Editing a minibinder against Cytospin-A

Target, Cytospin-A: MFCYSGAQINNNEILGFLFSLIREERKDPLSALAREYGGSKRNALLKWCQKKTEGYQNIDITNFSSSWNDGLAFCALLHTYLPAHIPYQELNSQDKKRNFTLAFQAAESVGIKSTLDINEMVRTERPDWQNVMLYVTAIYKYFET

Starting binder: MNLSPAQQAIAYILMSMYRQIQAEENEEGATEEEEERAERRKRIILRLIIILLIIAAIEEQNQ

Predicted starting complex, target first:
């Protein structure tokens, strides 16, 4: 009864735990960005998106879900790197399928895998933020690392 | 480095809390707010583990 201090852990287990976290951090392309901007990796990537697309019309990037549901945010972000692939001035928020197609094709042209399904993106006002963030991270990784 | 039995118990609790937060993060349907909260909690837990190691090192130095 008096040995209820729970399972105890030795120095090797603590160090192994910490080293595993360090190994995962070294693999994550957002580690440097989070150090630069402070805060979480999600918030750092969001701030990067906002800064990179500063001045682009018809977008308001405040999350990784509804802010991306018409495809214009993807187009704006990729236009900053690949302006010849995306006629941003001609795009509108209503032609979502065209916007997603242009953005994903531009990203594919440089080898960024299309991990989002256009038909699913068009059907929802609130896409899965984890899947959107994963894709945006791939864009960041390609162009900024 | 020599951790006291109490320090070992505290480290176990902190690492268990970290792992539980990670497990909850991997559940489907987590919101952006839930993820931000989870990352804050994980950072606090890591700081506490580091503080625990510093305390243990100071106590070892004083022996």
């Amino acid at each position: 009864m008096f040995c209820y201090s729970g399972a105890q852990i030795n120095n090797n287990e603590i160090l192994g735990f910490l080293f595993s976290l360090i190994r995962e951090e070294r693999k994550d392309p957002l580690s440097a960005l989070a150090r630069e901007y402070g805060g979480s990796k999600r918030n750092a990537l969001l701030k990067w998106c906002q800064k990179k697309t500063e001045g682009y019309q018809n977008i308001d990037i405040t999350n990784f879900s509804s802010s991306w549901n018409d495809g214009l945010a993807f187009c704006a972000l990729l236009h900053t790197y690949l302006p010849a692939h995306i006629p941003y001035q001609e795009l509108n928020s209503q032609d979502k399928k065209r916007n997603f197609t242009l953005a994903f094709q531009a990203a594919e042209s440089v080898g960024i895998k299309s991990t989002l399904d256009i038909n699913e993106m068009v059907r929802t006002e609130r896409p899965d933020w984890q899947n959107v963030m994963l894709y945006v991270t791939a864009i960041y990784k390609y162009f900024e690392t | 480095m020599n951790l006291s039995p109490a320090q070992q118990a505290i480290a176990y609790i902190l690492m268990s809390m970290y792992r539980q937060i990670q497990a909850e993060e991997n559940e489907e349907g987590a919101t952006e707010e839930e993820e931000e909260r989870a990352e804050r909690r994980k950072r606090i837990i890591l700081r506490l583990i580091i503080i625990l190691l510093i305390i243990a090192a100071i106590e070892e130095q004083n022996q």

All structures and binding outcomes here come from computation, and none has been measured.

1. The first mutant pairs P5->K with E25->Y. In the starting binder, our working design for now, P5 only grazes target Q8, and E25 grazes target Q130. Which way does predicted binding move? Downward. Neither new side chain finds a lasting partner, though binder R43 now meets target G39. The contacts offer no clear cause, and neither edit can be blamed alone.

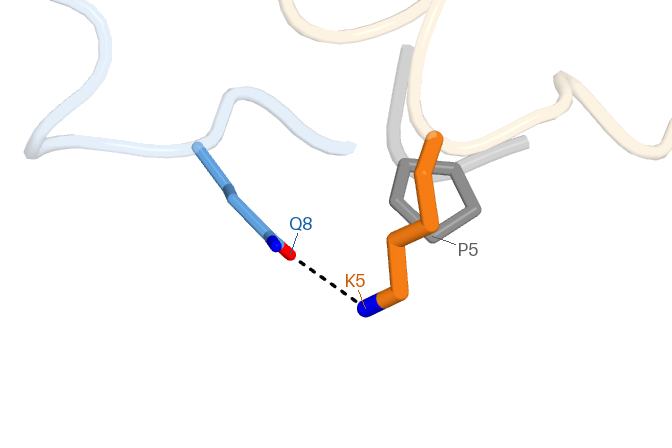
P5->K near target Q8, with the old side chain gray, the new one orange and target residues blue, as in every close-up. Each close-up shows one of several predicted models, with close polar atoms joined by dashes; the text follows the consensus of the predictions, so the two can differ.

2. Next come A11->K and E39->D. A11, in the binder's first helix, rests against target I14, while E39, in the second, lies against target S40. Is affinity gained or lost? The predicted loss is large, and no reliable binding arrangement emerges. A long, charged lysine probably fits poorly against nonpolar I14, although shortening the acid at position 39 may also matter.

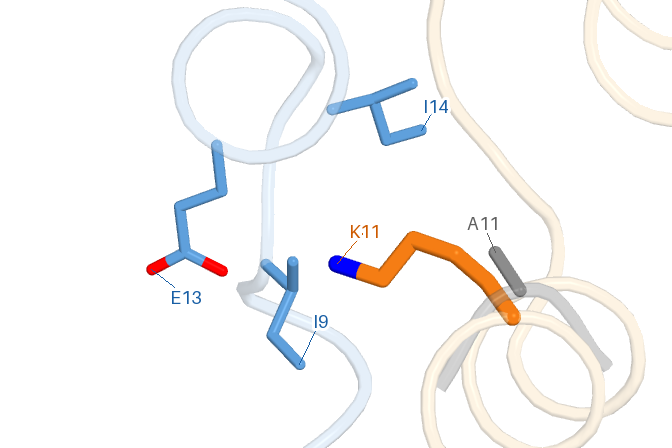
A11->K with target I9, E13 and I14.

3. Y18->D replaces a first-helix ring that lies against target F17 and L21, and T31->Y changes a loop residue that brushes target W129. How does binding shift, if at all? It is predicted to fall sharply, leaving the binder's placement uncertain. Putting a charge against two hydrophobic residues is the likelier cause, but the loop edit could contribute.

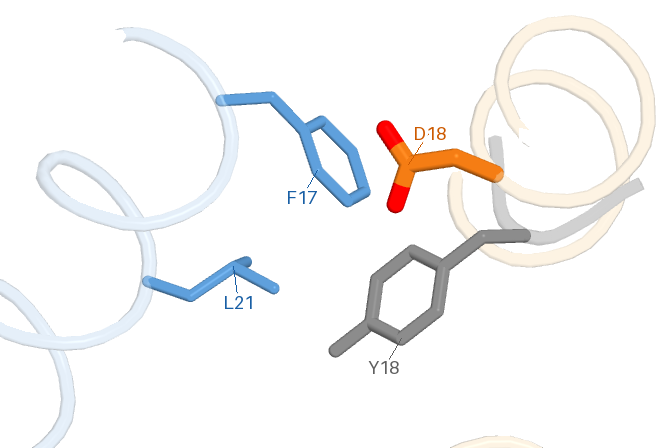
Y18->D overlaid on the earlier design's pose, with target F17 and L21.

4. A38->L enlarges a second-helix residue that has no stable contact with the target. What verdict describes the predicted effect on binding? Decline. The leucine makes no lasting contact either, yet the binder repositions. Its M1 and L3 reach target L15, while its A11, M15 and Y18 lose target I14, I9 and F17, respectively. The added bulk seems to act indirectly, perhaps by changing how the binder's helices sit together.

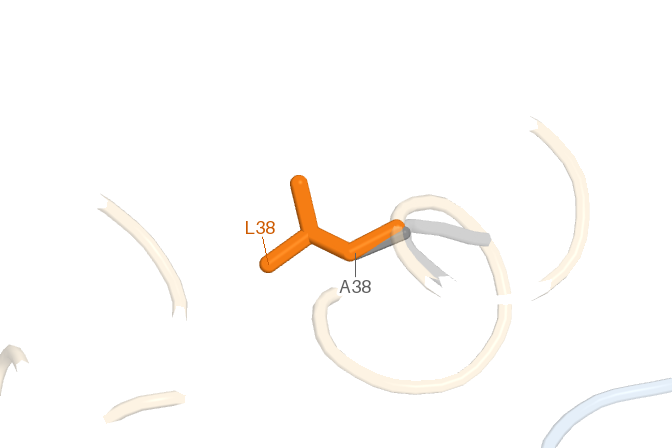
A38->L, with the old binder overlaid on the new pose and no target residue close enough to draw.

5. Y18->E again replaces the ring beside target F17 and L21. With it, E36->S removes a hydrogen bond to target S40 and a salt bridge to target R42. In which direction does modelled binding go? Steeply downward, with no trustworthy complex. Giving up both hydrophobic packing and a charge pair could explain this, but their shares cannot be separated.

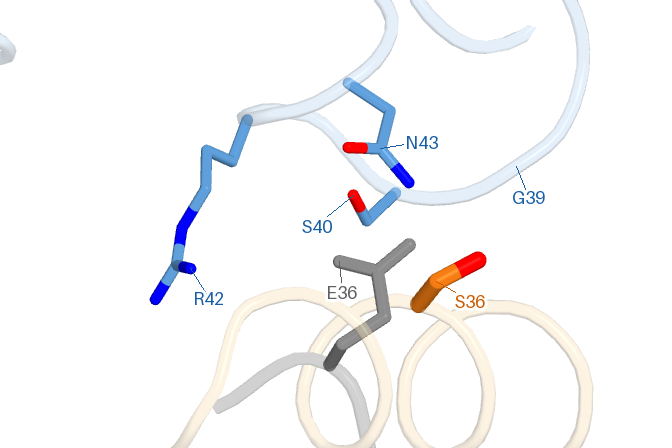
E36->S with target G39, S40, R42 and N43.

6. L3->Y alters the binder's opening loop, where leucine lightly touches target N11 and I14. Does this mutant gain or lose affinity? Neither: predicted affinity is about the same, and the edit is not kept. The ring packs against both residues, and binder R19 and Q22 gain polar contacts, but binder M15 loses target I9 and binder L46 loses target L21. The gains and losses may cancel.

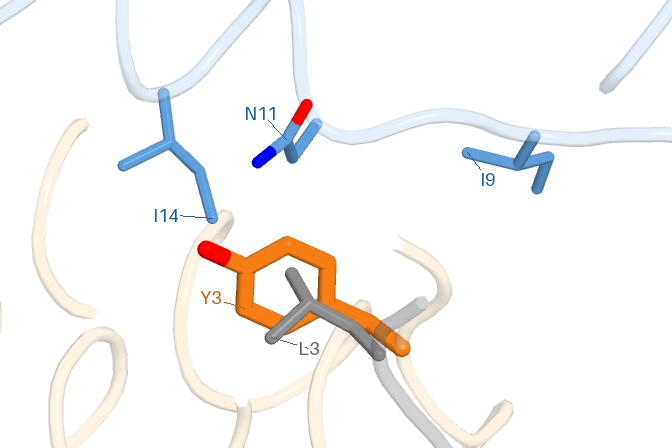
L3->Y with target I9, N11 and I14.

7. E32->M and E35->Y both lie in the second helix. E32 contacts target R42, N63, F64 and W129, with a salt bridge to R42 and a hydrogen bond to the F64 backbone. E35 rests on target W129. Can you tell how predicted binding shifts? It shifts upward, and this mutant becomes the working design. M32 gives up the polar bonds, but both new residues pack against target R42 and W129. As the binder resettles, its R19 bonds to target S20 and E24, and its Q22 to target E24. A ring plausibly suits the flat faces of arginine and tryptophan, though this pair alone cannot tell us which edit helps.

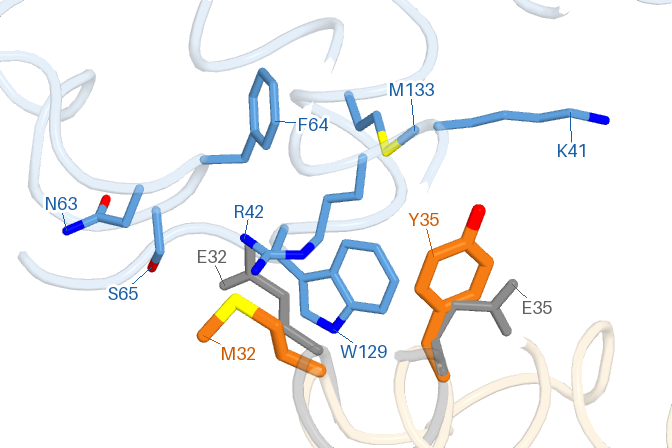
E32->M and E35->Y with target K41, R42, N63, F64, S65, W129 and M133.

8. L53->F changes a second-helix leucine that sits against target I14. What is the expected consequence for binding? Decline. The ring reaches target I14, L15 and L18, but binder R19 loses its bonds to target S20 and E24. The wider local contact may come at the expense of the fit elsewhere.

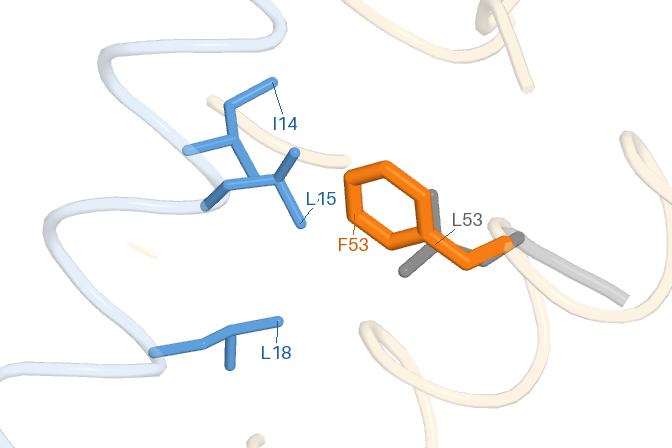
L53->F with target I14, L15 and L18.

9. L53->W puts a still larger ring in place of the same leucine beside target I14. Which way does computed binding move? It stays about level, so leucine remains. Tryptophan contacts target I14 and L15, while binder M15 loses I14. Since this ring is tolerated, size alone cannot explain the phenylalanine result.

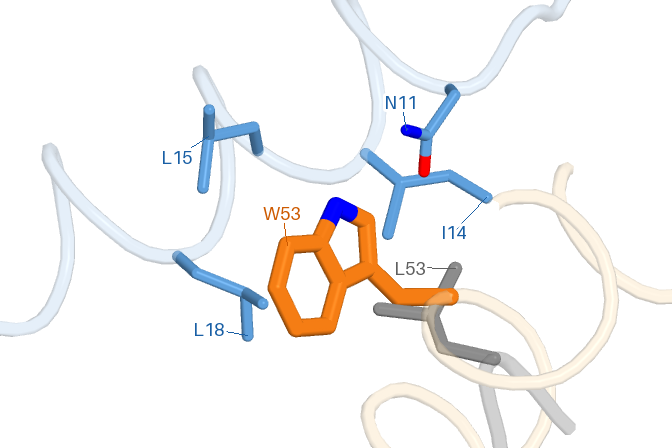
L53->W with target N11, I14, L15 and L18.

10. A30->V sits in the loop between the binder's helices, where the alanine's backbone hydrogen-bonds to target W129. Does affinity rise or fall? It is predicted to rise, and the working design takes on V30. The backbone bond persists and binder E25 gains one with target Q130, while binder Q8 loses target I9 and binder Y35 loses target R42. Valine adds no contact of its own, so its branched side chain may instead help by steadying the loop.

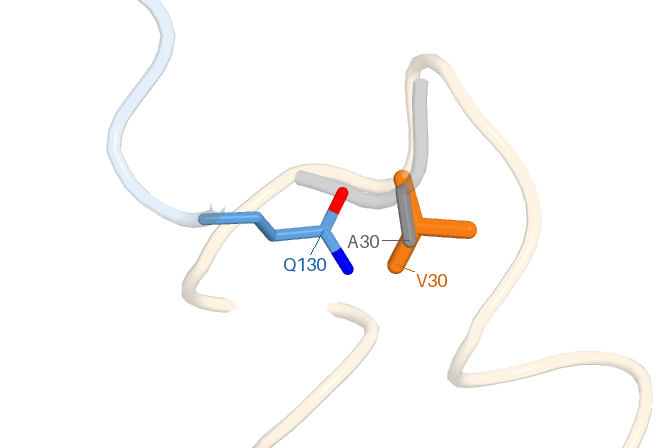
A30->V with target Q130.

11. N2->Q lengthens an opening-loop residue that skims target A7, Q8 and N11. E36->F replaces an acid that now only lightly touches target S40, R42 and N43. How does binding shift, if at all? The prediction shifts far downward, and no dependable pose is found. A hydrophobic ring in that polar patch is a more plausible cause than the conservative edit at position 2, though neither is tested alone.

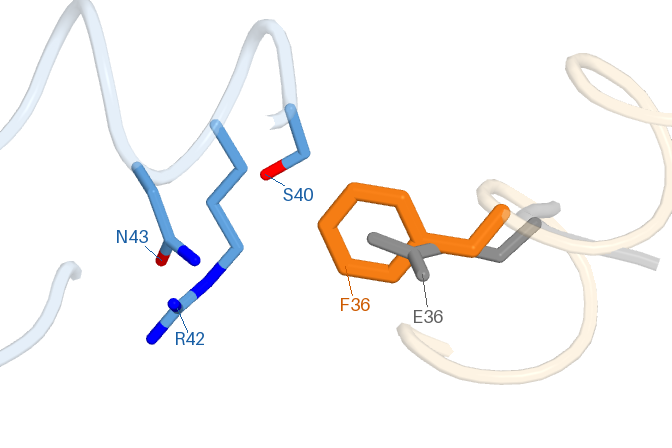
E36->F with target S40, R42 and N43.

12. L53->V shortens the side chain resting on target I14. What verdict sums up the predicted change in binding? Negligible, and the working design stands. Valine scarcely reaches I14, while binder Q8, Y12 and M15 pick up target I9. The first helix may compensate, which suggests that close packing at position 53 is dispensable.

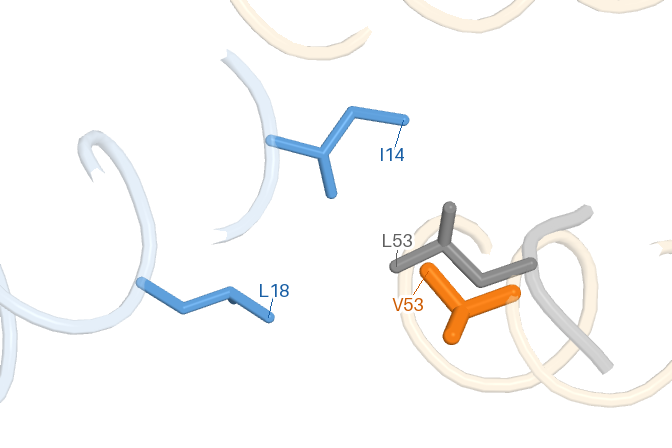
L53->V with target I14 and L18.

13. E36->Y and L53->F introduce two rings, one for the acid that brushes target S40, R42 and N43, the other for the leucine on target I14. Where does modelled binding head? Sharply downward, with no convincing placement. L53->F alone gave a milder drop in an earlier working design, so the tyrosine probably adds to the damage, perhaps by crowding the polar patch and removing its nearby negative charge.

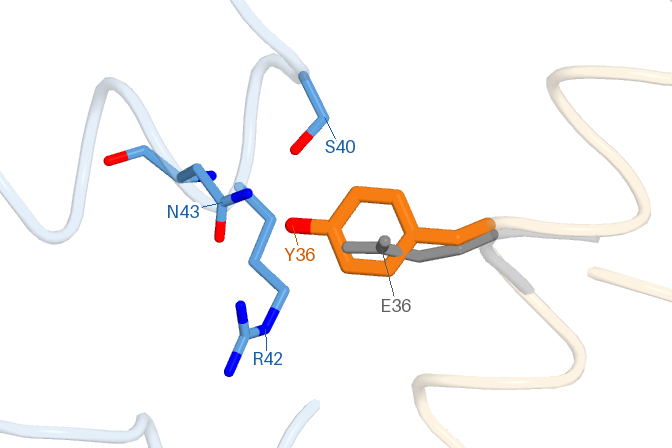
E36->Y overlaid on the earlier design's pose, with target S40, R42 and N43.

14. R19->K keeps a positive charge in the first helix, where arginine lies against target F17, hydrogen-bonds to target S20 and forms a salt bridge with target E24. Is affinity gained or lost? The prediction is a loss. Lysine retains only the F17 contact, and binder Q22 also loses its bond to target E24. Arginine's longer reach and forked tip probably engage two polar partners in a way lysine cannot.

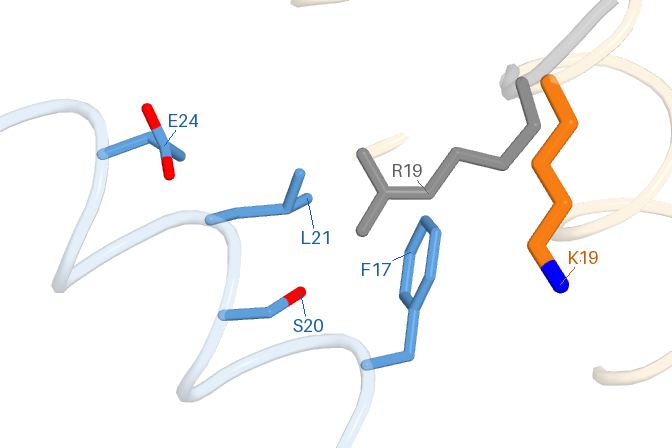
R19->K with target F17, S20, L21 and E24.

15. M15->L swaps a flexible first-helix side chain, lying against target I14 and F17, for a branched one. Would you expect binding to shift? In the prediction it hardly does, and methionine stays. Leucine keeps only F17, and the binder moves so that its Y18 and R19 lose that ring while its M1 and L3 gain target L15. One set of hydrophobic contacts apparently substitutes for another.

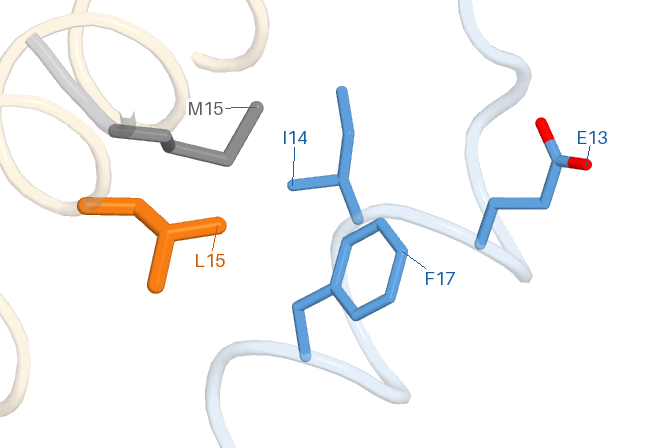
M15->L with target E13, I14 and F17.

16. Y35->L replaces the second-helix ring that rests on target W129. How would you describe the predicted effect on binding? Decline, and a large one. Leucine holds no stable contact, the binder moves, its loop loses the backbone bonds to target W129 and Q130, and its M32 leaves target R42. Hydrophobicity alone seems insufficient, and the ring's reach and flat face probably anchor this region.

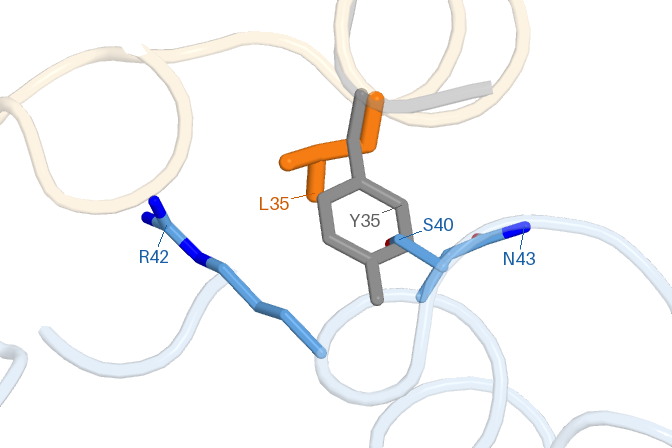
Y35->L, with the old binder overlaid on the new pose, beside target S40, R42 and N43.

17. M32->E returns the original acid to a position where methionine contacts target R42 and W129. Which way does predicted binding move? Upward, and this becomes the working design. Glutamate restores the salt bridge to target R42, the hydrogen bond to the target F64 backbone and contact with target N63. Binder Y35 and E36 also pack against R42. Charge pairing appears to suit this site better, so the gain in mutant 7 probably came from the tyrosine.

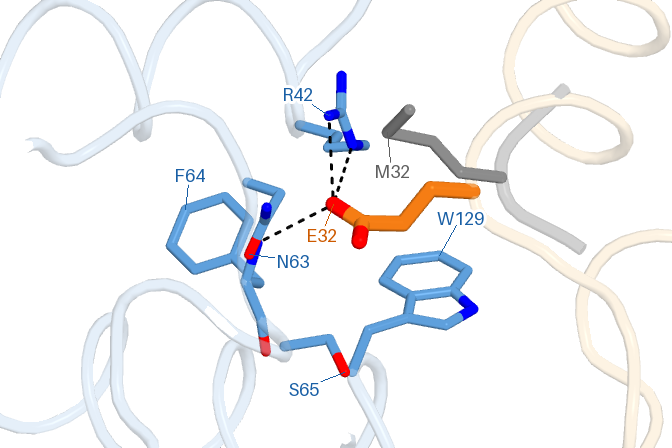
M32->E with target R42, N63, F64, S65 and W129.

This last mutant is the best overall. It differs from the start only by A30->V and E35->Y, and is predicted to bind far better, with a confidently modelled interface.

Final binder: MNLSPAQQAIAYILMSMYRQIQAEENEEGVTEEEYERAERRKRIILRLIIILLIIAAIEEQNQ

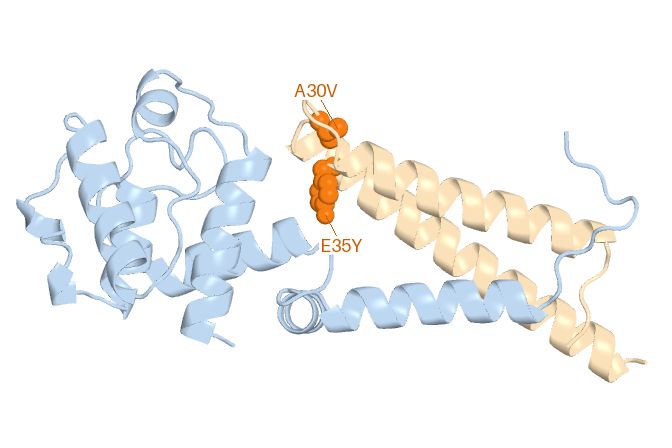
The final complex, with the target pale blue, the binder pale orange and side chains that differ from the start as orange spheres.

What does this target want from a binder? Around target R42 and W129, the predictions favor an aromatic tyrosine at binder position 35 and glutamate at 32, preceded by a loop with valine at 30 whose backbone bonds to W129. They also favor keeping binder E36 beside target S40 and R42, although it was only ever changed alongside another residue.

Along target I14, F17 and L21, the predictions favor nonpolar packing from the binder's first helix: a small A11, methionine or leucine at 15, and the Y18 ring. Arginine at binder position 19 links this patch to target S20 and E24. Binder positions 3 and 53 are more forgiving, but extra contacts there bring no predicted gain.

The predictions argue against leucine at binder position 35 or 38, lysine at 19 and phenylalanine at 53. On the weaker evidence of paired edits, they also disfavor charges at 11 or 18 and rings or serine at 36.